# Mutations in a helical minibinder against Pseudomonas OrgA

Target, oxygen-regulated invasion protein OrgA (possibly one domain of it): MSHAECLRRILVEPLFYLHPQRLTLPAGFDGPEARDLLNGVLLEGLETGAPPATPLTAVAKQWVLHWRHLPYIARLMGAYRLMPDLAQGAALLRLPLSLRQFAGYRLGARSGPPMECLPVSVEQVEAAGLNALWSWCAQVPPLLLERLILQFSEPVVRLHRQWPITEPDPALFFLAVQHARRYPNPD

Starting binder, 66 residues: KKKRMKKIIKFAIKALKKFFKFAIKIAKENGLDKEEFINLLFEIMQIFQDLFKFFKERDEIREKKK

Co-folded model of the target and the binder:
């Protein structure tokens, strides 16, 4: 699929990547007519689907190229950010091997949000990763930021919003993308 | 912002009407009894409830943006 076609689907077909917990379709409602209706409703609540006029940054290009993998990339980044908290108790041992491997990388300081309750939940890991993705807000078109939220469950988005946004970490993000390409999502 | 929510609600009502027509078509094509059809209508209402929750969440996010 071309880069332009990937971007088009992201902008005009939000049902393509909508998180399963946000909408469950009854039997017979997965056909093209029903999907077109649902996409139309979703788009009324989103910014216009026109492609941005300016060229995409390197980060935004990676978001588009790996759009449906961004929740997995978020889990990798979240596991890295929260590794000290995950190591307290048995939470780290319950993570899939891919996430444990990535959390063990030495990329520099870890700027995870403060954890009030232990053990760290899977939702907190994903929210920490969404929070890290959101740190790129100055370099990614707003219409992509808005659509990114659709890929995450309501509890994950709510947690992310409770935490401050840190500075973007290029090493963390680009290594997470590379790791995701080499070690496909275990789920 | 208020105009956007009114526009979303108006569009959602039009979509809801189309989904009810779609439900009648499914009921006829599959021979749904009264109970099965009522259950389908409840599922449609749940779809719109979930969409409304999402749009409410999104509006809250946009208000906090500054």
């Amino acid at each position: 699929m071309s880069h332009a076609e990937c971007l088009r689907r992201i902008l005009v077909e939000p049902l393509f990547y909508l998180h399963p917990q946000r909408l469950t379709l009854p039997a017979g409602f997965d056909g093209p007519e029903a999907r077109d209706l649902l996409n139309g409703v979703l788009l009324e609540g989103l910014e216009t689907g026109a492609p941005p006029a300016t060229p995409l940054t390197a980060v935004a290009k990676q978001w588009v190229l790996h759009w449906r993998h961004l929740p997995y990339i978020a889990r990798l980044m979240g596991a890295y950010r929260l590794m000290p908290d995950l190591a307290q108790g048995a939470a780290l041992l319950r993570l899939p091997l891919s996430l444990r491997q990535f959390a063990g990388y030495r990329l520099g300081a870890r700027s995870g949000p403060p954890m009030e309750c232990l053990p760290v939940s899977v939702e907190q890991v994903e929210a920490a990763g969404l929070n890290a993705l959101w740190s790129w807000c100055a370099q990614v078109p707003p219409l992509l930021l808005e659509r990114l939220i659709l890929q995450f469950s309501e509890p994950v988005v709510r947690l992310h919003r409770q935490w401050p946004i840190t500075e973007p970490d290029p090493a963390l993000f680009f290594l997470a993308v590379q790791h995701a390409r080499r070690y496909p999502n275990p789920d | 912002k208020k105009k956007r929510m009114k526009k979303i609600i108006k569009f959602a009502i039009k979509a809801l009407k189309k989904f009810f027509k779609f439900a009648i078509k499914i009921a006829k094509e599959n021979g749904l009894d009264k109970e099965e059809f009522i259950n389908l209508l409840f599922e449609i209402m749940q779809i719109f409830q979930d969409l409304f929750k999402f749009f409410k969440e999104r509006d809250e996010i946009r208000e906090k943006k500054k």

The binder's two helices lay across a largely nonpolar target surface formed by Leu23, Pro26, Phe29, Leu37, Leu38, Val41 and Leu42. Charged target residues, including Arg22, Glu44 and Arg161, bordered it. All structures and binding changes described here were computed from modelled interfaces, not measured. Each round mutated the baseline, the best design up to that point.

## The second helix and its neighbors

The first round applied E43Q/E57N to the binder's second helix, where Glu43 packed on target Pro26 and Glu57 formed a salt bridge with target Arg22. Predicted binding was reduced. Gln43 stayed on Pro26, while Asn57 traded the bridge for a hydrogen bond to target Glu154. The lost charge pair may have contributed, although binder Ile8 also lost its packing.

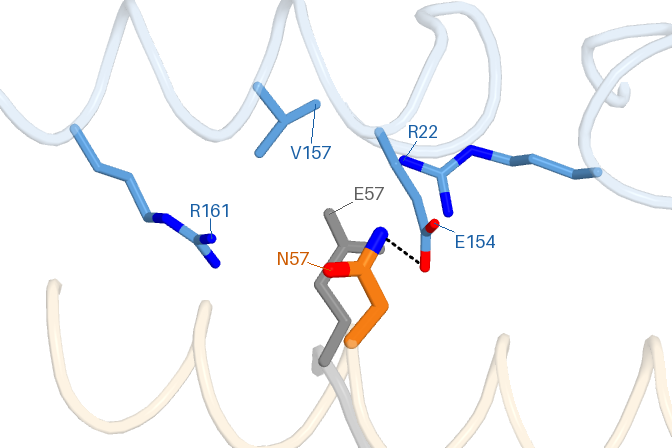
E57N near target Arg22, Glu154 and Arg161, with the old side chain in gray, the new one in orange and target residues in blue. In every panel, a dashed line is a polar contact in that particular model; some don't hold up in repeat predictions, and the text doesn't count them.

Next came I44N/L51N/E60N. Binder Ile44 rested on target Phe29, Leu51 on target Leu23, Val41 and Leu42, and Glu60 only grazed target Arg161. The variant scored far below the baseline and could not be placed reliably. Polar amides probably suited the nonpolar surroundings of positions 44 and 51 poorly.

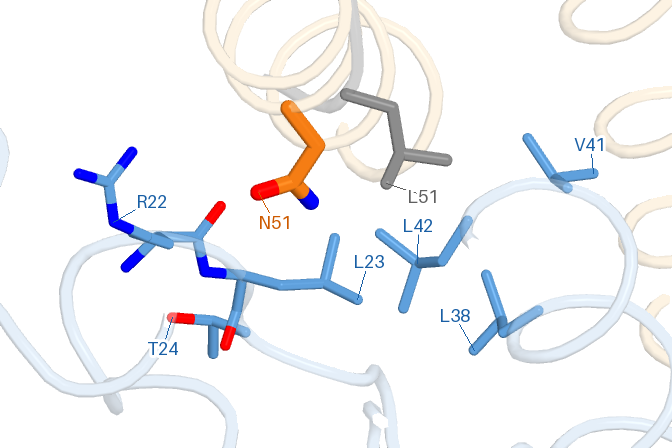
L51N laid onto the earlier design's pose, among target Leu23, Leu38, Val41 and Leu42.

F11Y/E60Y changed binder Phe11, which lay against target Gly40, Val41 and Glu44, along with the peripheral Glu60. The pair was predicted to be harmless but no real gain, and the baseline was kept. Tyr11 retained Val41 and Glu44, and Tyr60 hardly reached Arg161, suggesting that both positions had room for tyrosine.

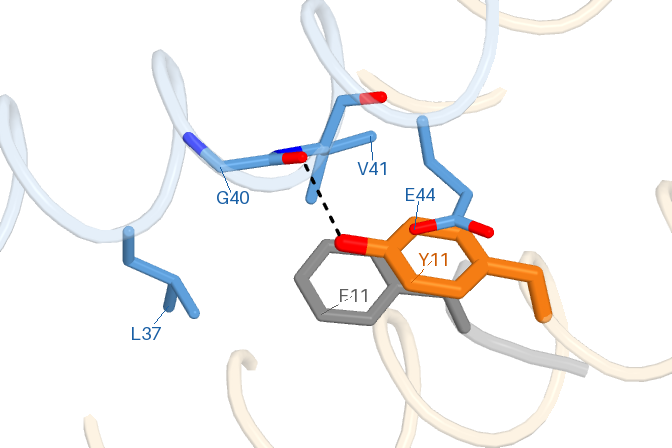
F11Y beside target Leu37, Gly40, Val41 and Glu44.

In K7S/E60K/I61V, binder Lys7 had been paired with target Glu44, Ile61 packed on target Arg161, and Glu60 lay just within its reach. The modelled interaction got weaker, with no dependable pose. Removing a salt bridge, placing a positive charge near arginine and shortening position 61 were all plausible costs.

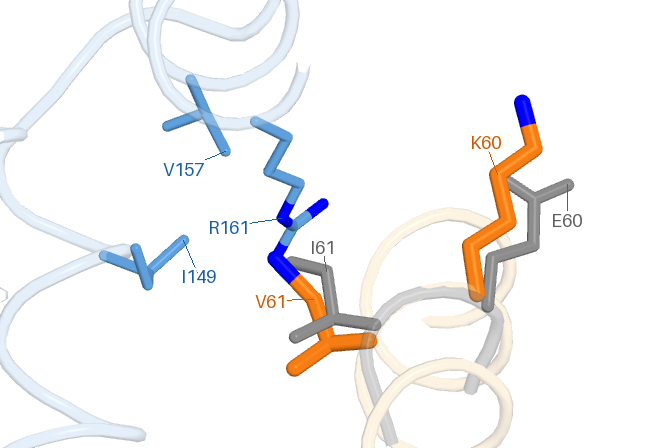
I61V and E60K near target Ile149, Val157 and Arg161.

E43N/E57D shortened the binder side chains facing target Pro26 and Arg22, respectively. This variant scored below the baseline. Asn43 still touched Pro26, but Asp57 lost the salt bridge and sat near target Glu154, where like charges may have repelled. Binder Lys7 and Ile8 also lost their contacts.

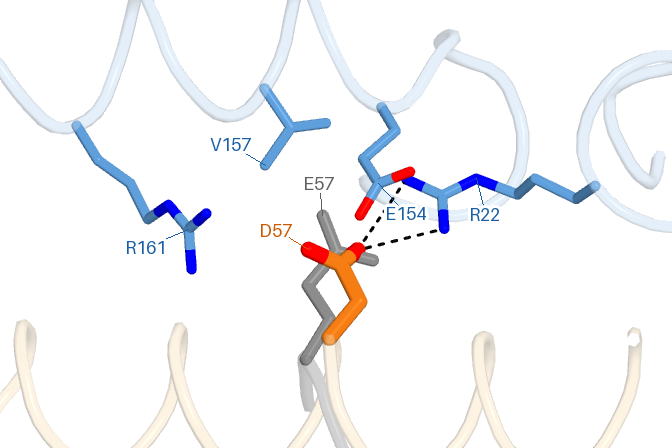
E57D near target Arg22, Glu154 and Arg161.

## The nonpolar center

F19W/L51R altered both helices. Binder Phe19 covered target Phe29, Ala34, Leu37 and Leu38, while Leu51 met target Leu23, Val41 and Leu42. Predicted binding was greatly reduced, and the binder's placement was uncertain. Burying arginine's charge was a likely penalty, and the larger tryptophan may have added crowding.

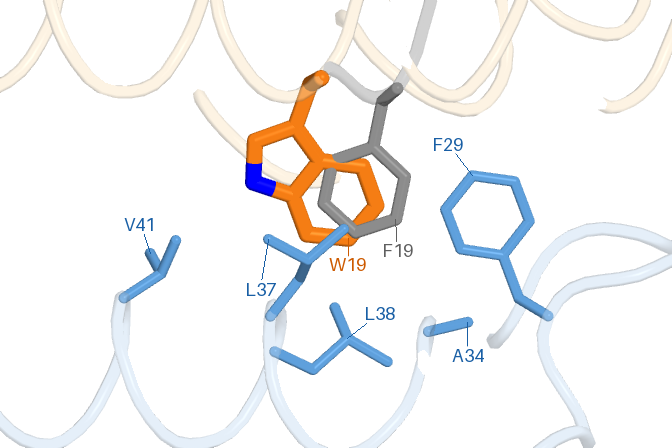
F19W beside target Phe29, Ala34, Leu37 and Leu38.

I26V/L51E trimmed binder Ile26, which touched target Gly28 and Phe29, and put an acid in place of the central Leu51. The combination was predicted to be very harmful and gave no trustworthy pose. Variants with neutral polar, positive and negative residues at 51 had now all fared badly, suggesting a need for a nonpolar side chain, though other mutations accompanied each.

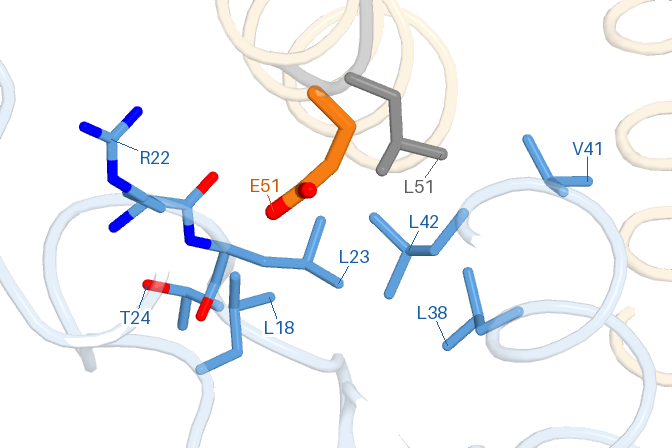
L51E laid onto the earlier design's pose, among target Leu23, Leu38, Val41 and Leu42.

I8H/L51M replaced binder Ile8, which packed on target Glu44 and Gly45, and gave the Leu51 site a more flexible nonpolar chain. The modelled interaction weakened. Met51 preserved leucine's contacts, whereas His8 found no stable partner and binder Lys7 lost its salt bridge. The cost may therefore have arisen on the first helix, although methionine could not be cleared.

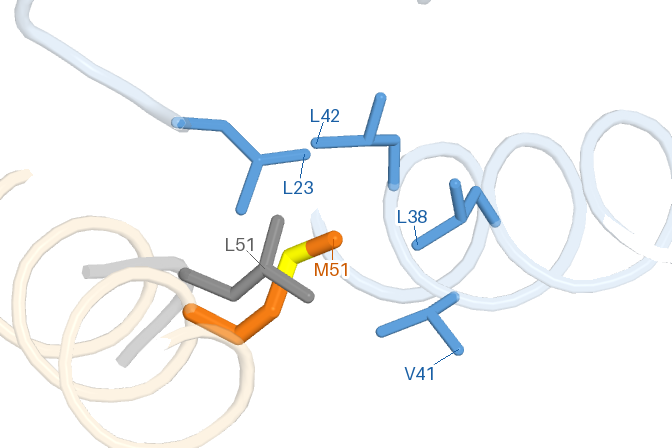
L51M against target Leu23, Leu38, Val41 and Leu42.

E43M/F55M substituted binder Glu43, beside target Pro26, and Phe55, which spread over target Val41, Leu42 and Gly45. The result scored well below the baseline, without a reliable pose. A flat ring can lie close to a helix at a glycine, and methionine perhaps could not reproduce that fit.

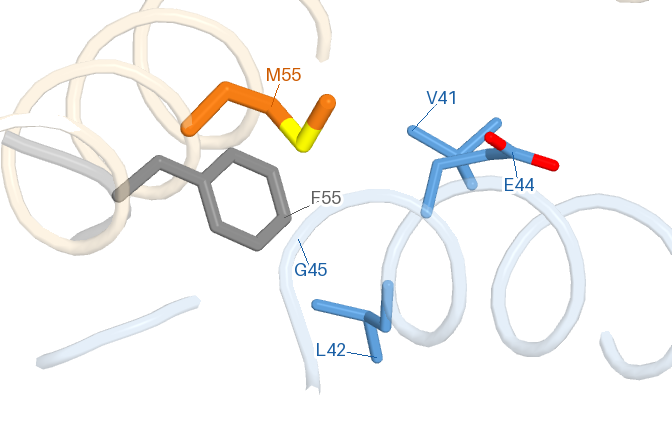
F55M beside target Val41, Leu42, Glu44 and Gly45.

## The C-terminal end and the aromatic contacts

E57N/I61W/K65Q changed the end of the second helix. Binder Glu57 bridged to target Arg22, Ile61 packed on target Arg161, and Lys65 had no lasting contact. Predicted binding improved, and this became the baseline.

The pose shifted. Trp61 reached target Trp134 and Ile149 as well as Arg161, Asn57 hydrogen-bonded to target Arg22 and Glu154, and Gln65 brushed Trp134 and Arg161. On the first helix, binder Lys7 and Ile8 lost contacts while Ala15, Phe22 and Lys25 gained them. Tryptophan's broader packing was a plausible source of the gain, since E57N had also appeared in a lower-scoring variant, but no mutation was isolated.

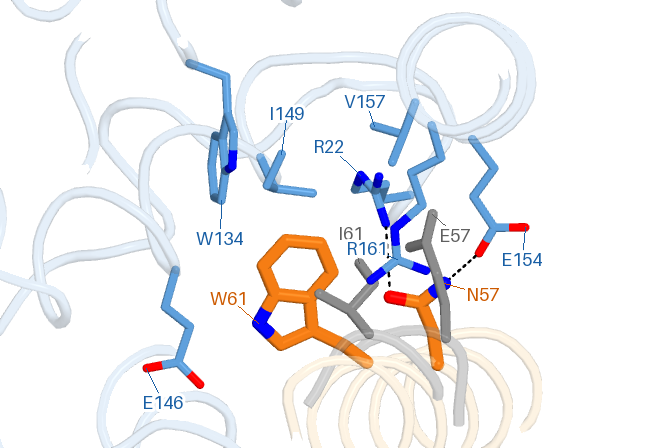
I61W and E57N near target Arg22, Trp134, Ile149, Glu154 and Arg161.

F19V/I44Y/N57H followed. Binder Phe19 now touched target Phe29, Leu37, Leu38 and Val41, Ile44 also met Phe29, and Asn57 linked target Arg22 and Glu154. The modelled interaction became much weaker. Val19 reached only Phe29, Tyr44 made no steady contact, and His57 kept only the bond to Glu154. Thinning the packing around Phe29 from both helices at once may have been responsible.

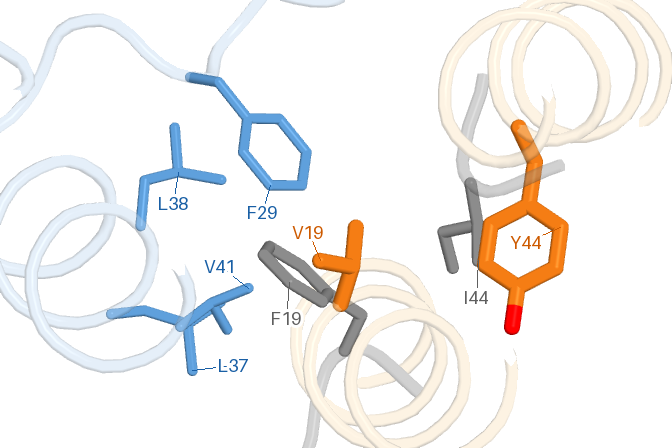
F19V and I44Y near target Phe29, Leu37, Leu38 and Val41.

I47V/F55W shrank binder Ile47, on target Pro26 and Phe29, and enlarged Phe55, then on target Val41, Glu44 and Gly45. Predicted binding fell sharply. Val47 lost Phe29, and Trp55 touched only Val41 despite its size. Binder Asp50 and Asn57 also lost hydrogen bonds, to target Thr24 and Arg22, consistent with a poorly seated second helix.

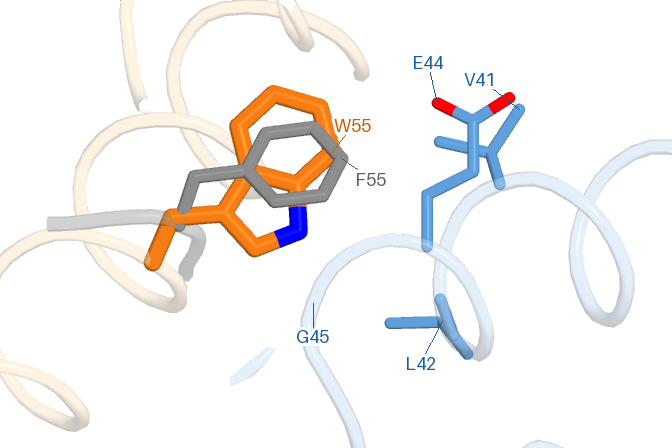
F55W beside target Val41, Leu42, Glu44 and Gly45.

## Around target Phe29 and along the second helix

F22Y/E43Q made conservative changes to binder Phe22, which packed on target Phe29, Glu33, Ala34 and Leu37, and Glu43, which touched target Pro26. The pair was predicted to be helpful and was carried forward. Tyr22 kept the ring's contacts, while Gln43 added packing on Phe29 and a hydrogen bond to the backbone of target Gly28. A closer fit to this loop may explain the gain, although E43Q had made neither new contact in the first round.

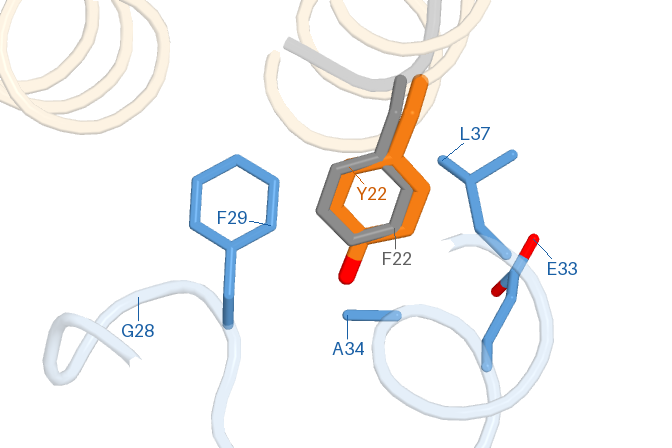
F22Y beside target Phe29, Glu33, Ala34 and Leu37.

I47K/L51M/F54Y ran along the binder's second helix. Ile47 contacted target Pro26 and Phe29, Leu51 target Leu23, Val41 and Leu42, and Phe54 target Leu42, Leu46 and Leu150. This design scored far below the baseline and had no well-defined pose. Methionine had earlier kept the contacts at 51, so the lysine charge or tyrosine hydroxyl in nonpolar surroundings seemed the likelier cause.

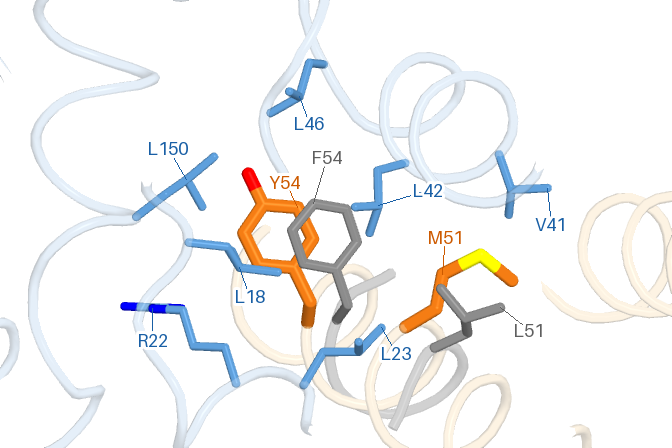
F54Y and L51M laid onto the earlier design's pose, near target Leu23, Val41, Leu42, Leu46 and Leu150.

Q43E/R58I restored the acid at binder position 43, against the target's Pro26–Phe29 loop, and replaced Arg58, which packed on target Leu150 near the like-charged Arg22. Predicted binding was reduced. Glu43 kept glutamine's contacts, but Ile58 only skimmed target Gly45, Leu46 and Leu150, and binder Asn57 lost its bond to Arg22. Arginine's reach may have been worth more than its repulsion cost.

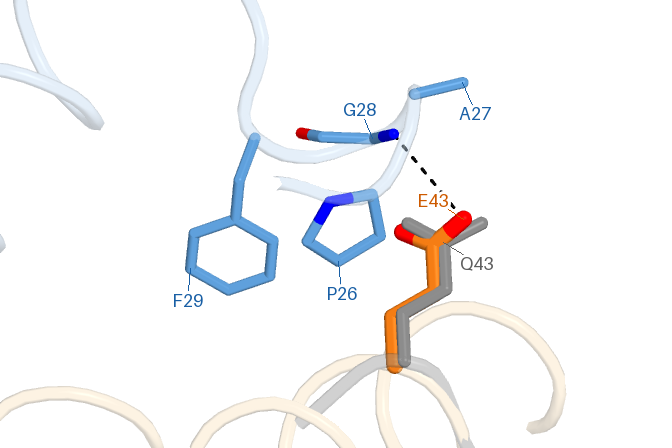
Q43E beside target Pro26, Ala27, Gly28 and Phe29.

Q43E/D50H combined the same reversion with a change to binder Asp50, which packed on target Leu23 and hydrogen-bonded to the backbone of target Thr24. The modelled interaction weakened greatly. His50 lost both contacts and merely brushed target Arg22, Glu43 retained only Pro26, and binder Leu51 lost Leu23. The larger drop than in the preceding round pointed toward Asp50 as an anchor, without proving it.

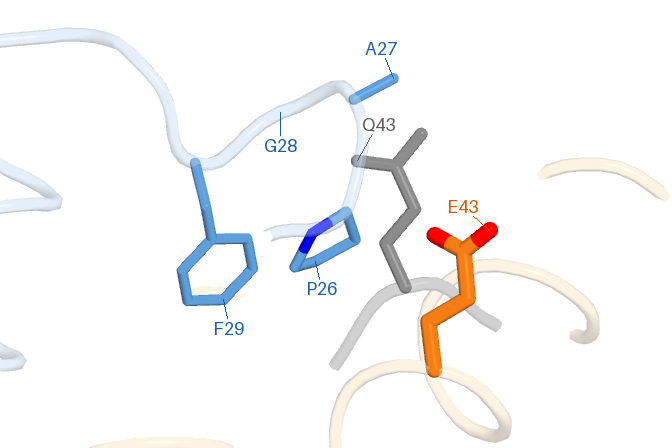
Q43E near target Pro26, Gly28 and Phe29.

F19L/L40I exchanged nonpolar binder residues: Phe19, on target Phe29, Leu37, Leu38 and Val41, and Leu40, on Phe29. The variant scored above the baseline and replaced it. Both new side chains touched only Phe29, and binder Leu51 lost target Leu23, so the contacts did not explain the improvement. Val19 had made the same contact in a much poorer variant, whose loss may thus have owed more to its other mutations.

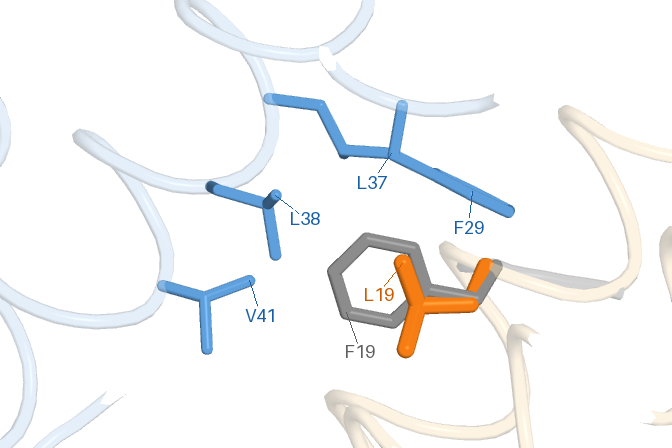
F19L near target Phe29, Leu37, Leu38 and Val41.

L19R/K25R/F55K changed binder Leu19, on target Phe29, Lys25, paired with target Glu33, and Phe55, on target Val41 and Gly45. It was predicted to be strongly harmful. The binder adopted a different pose, in which Arg19 formed a salt bridge with target Glu44, Lys55 formed one with target Glu146, and Arg25 still paired with Glu33. These charge pairs apparently could not replace the original nonpolar packing.

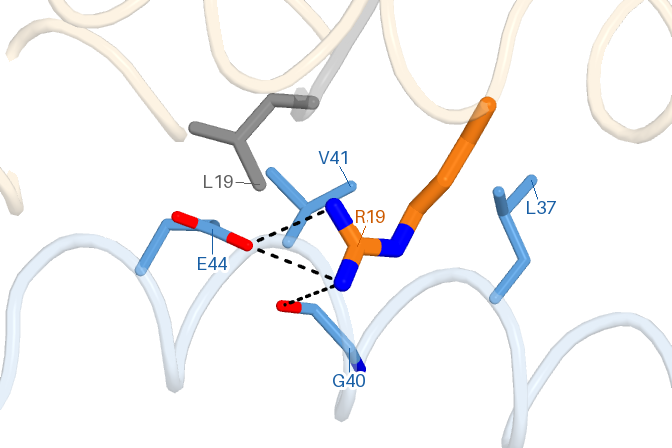
L19R near target Leu37, Gly40, Val41 and Glu44, with the old binder laid onto the new pose.

## The interface as a whole

The best design carried F19L/F22Y/L40I/E43Q/E57N/I61W/K65Q. Its predicted binding was much improved over the start, and its interface was modelled with confidence.

Final binder: KKKRMKKIIKFAIKALKKLFKYAIKIAKENGLDKEEFINILFQIMQIFQDLFKFFKNRDEWREKQK

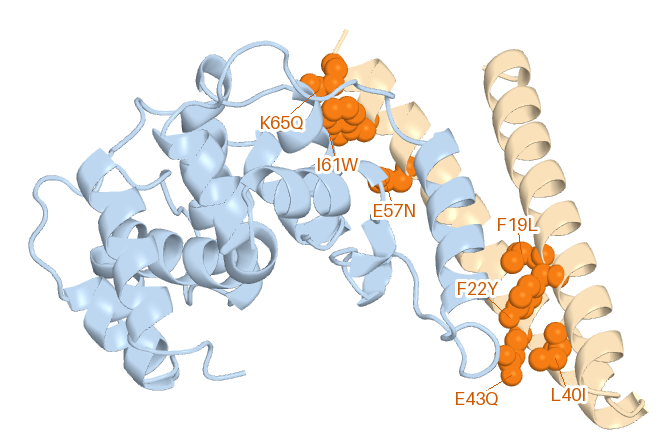
The final complex, with the target in pale blue, the binder in pale orange and side chains that differ from the start as orange spheres.

Because mutations always came in groups, the preferences of single positions remain inferences. The predictions favor a continuous nonpolar face, with binder Leu19, Ile40, Ile44, Ile47 and the Tyr22 ring gathered around target Phe29. Binder Leu51, Phe54 and Phe55 should cover target Val41, Leu42, Gly45, Leu46 and Leu150. A large aromatic is favored at binder position 61, where tryptophan finally rested on target Glu146.

At the rim, the predictions favor polar side chains with specific partners: binder Gln43 and Asp50 for the backbones of target Gly28 and Thr24, Asn57 for target Arg22, and Lys14, Lys18 and Lys25 for the target acids Glu44 and Glu33. They argue against charged or polar residues at binder positions 19, 44, 47, 51 and 55, against replacing Phe55 with methionine or tryptophan, and against giving up central packing for additional salt bridges.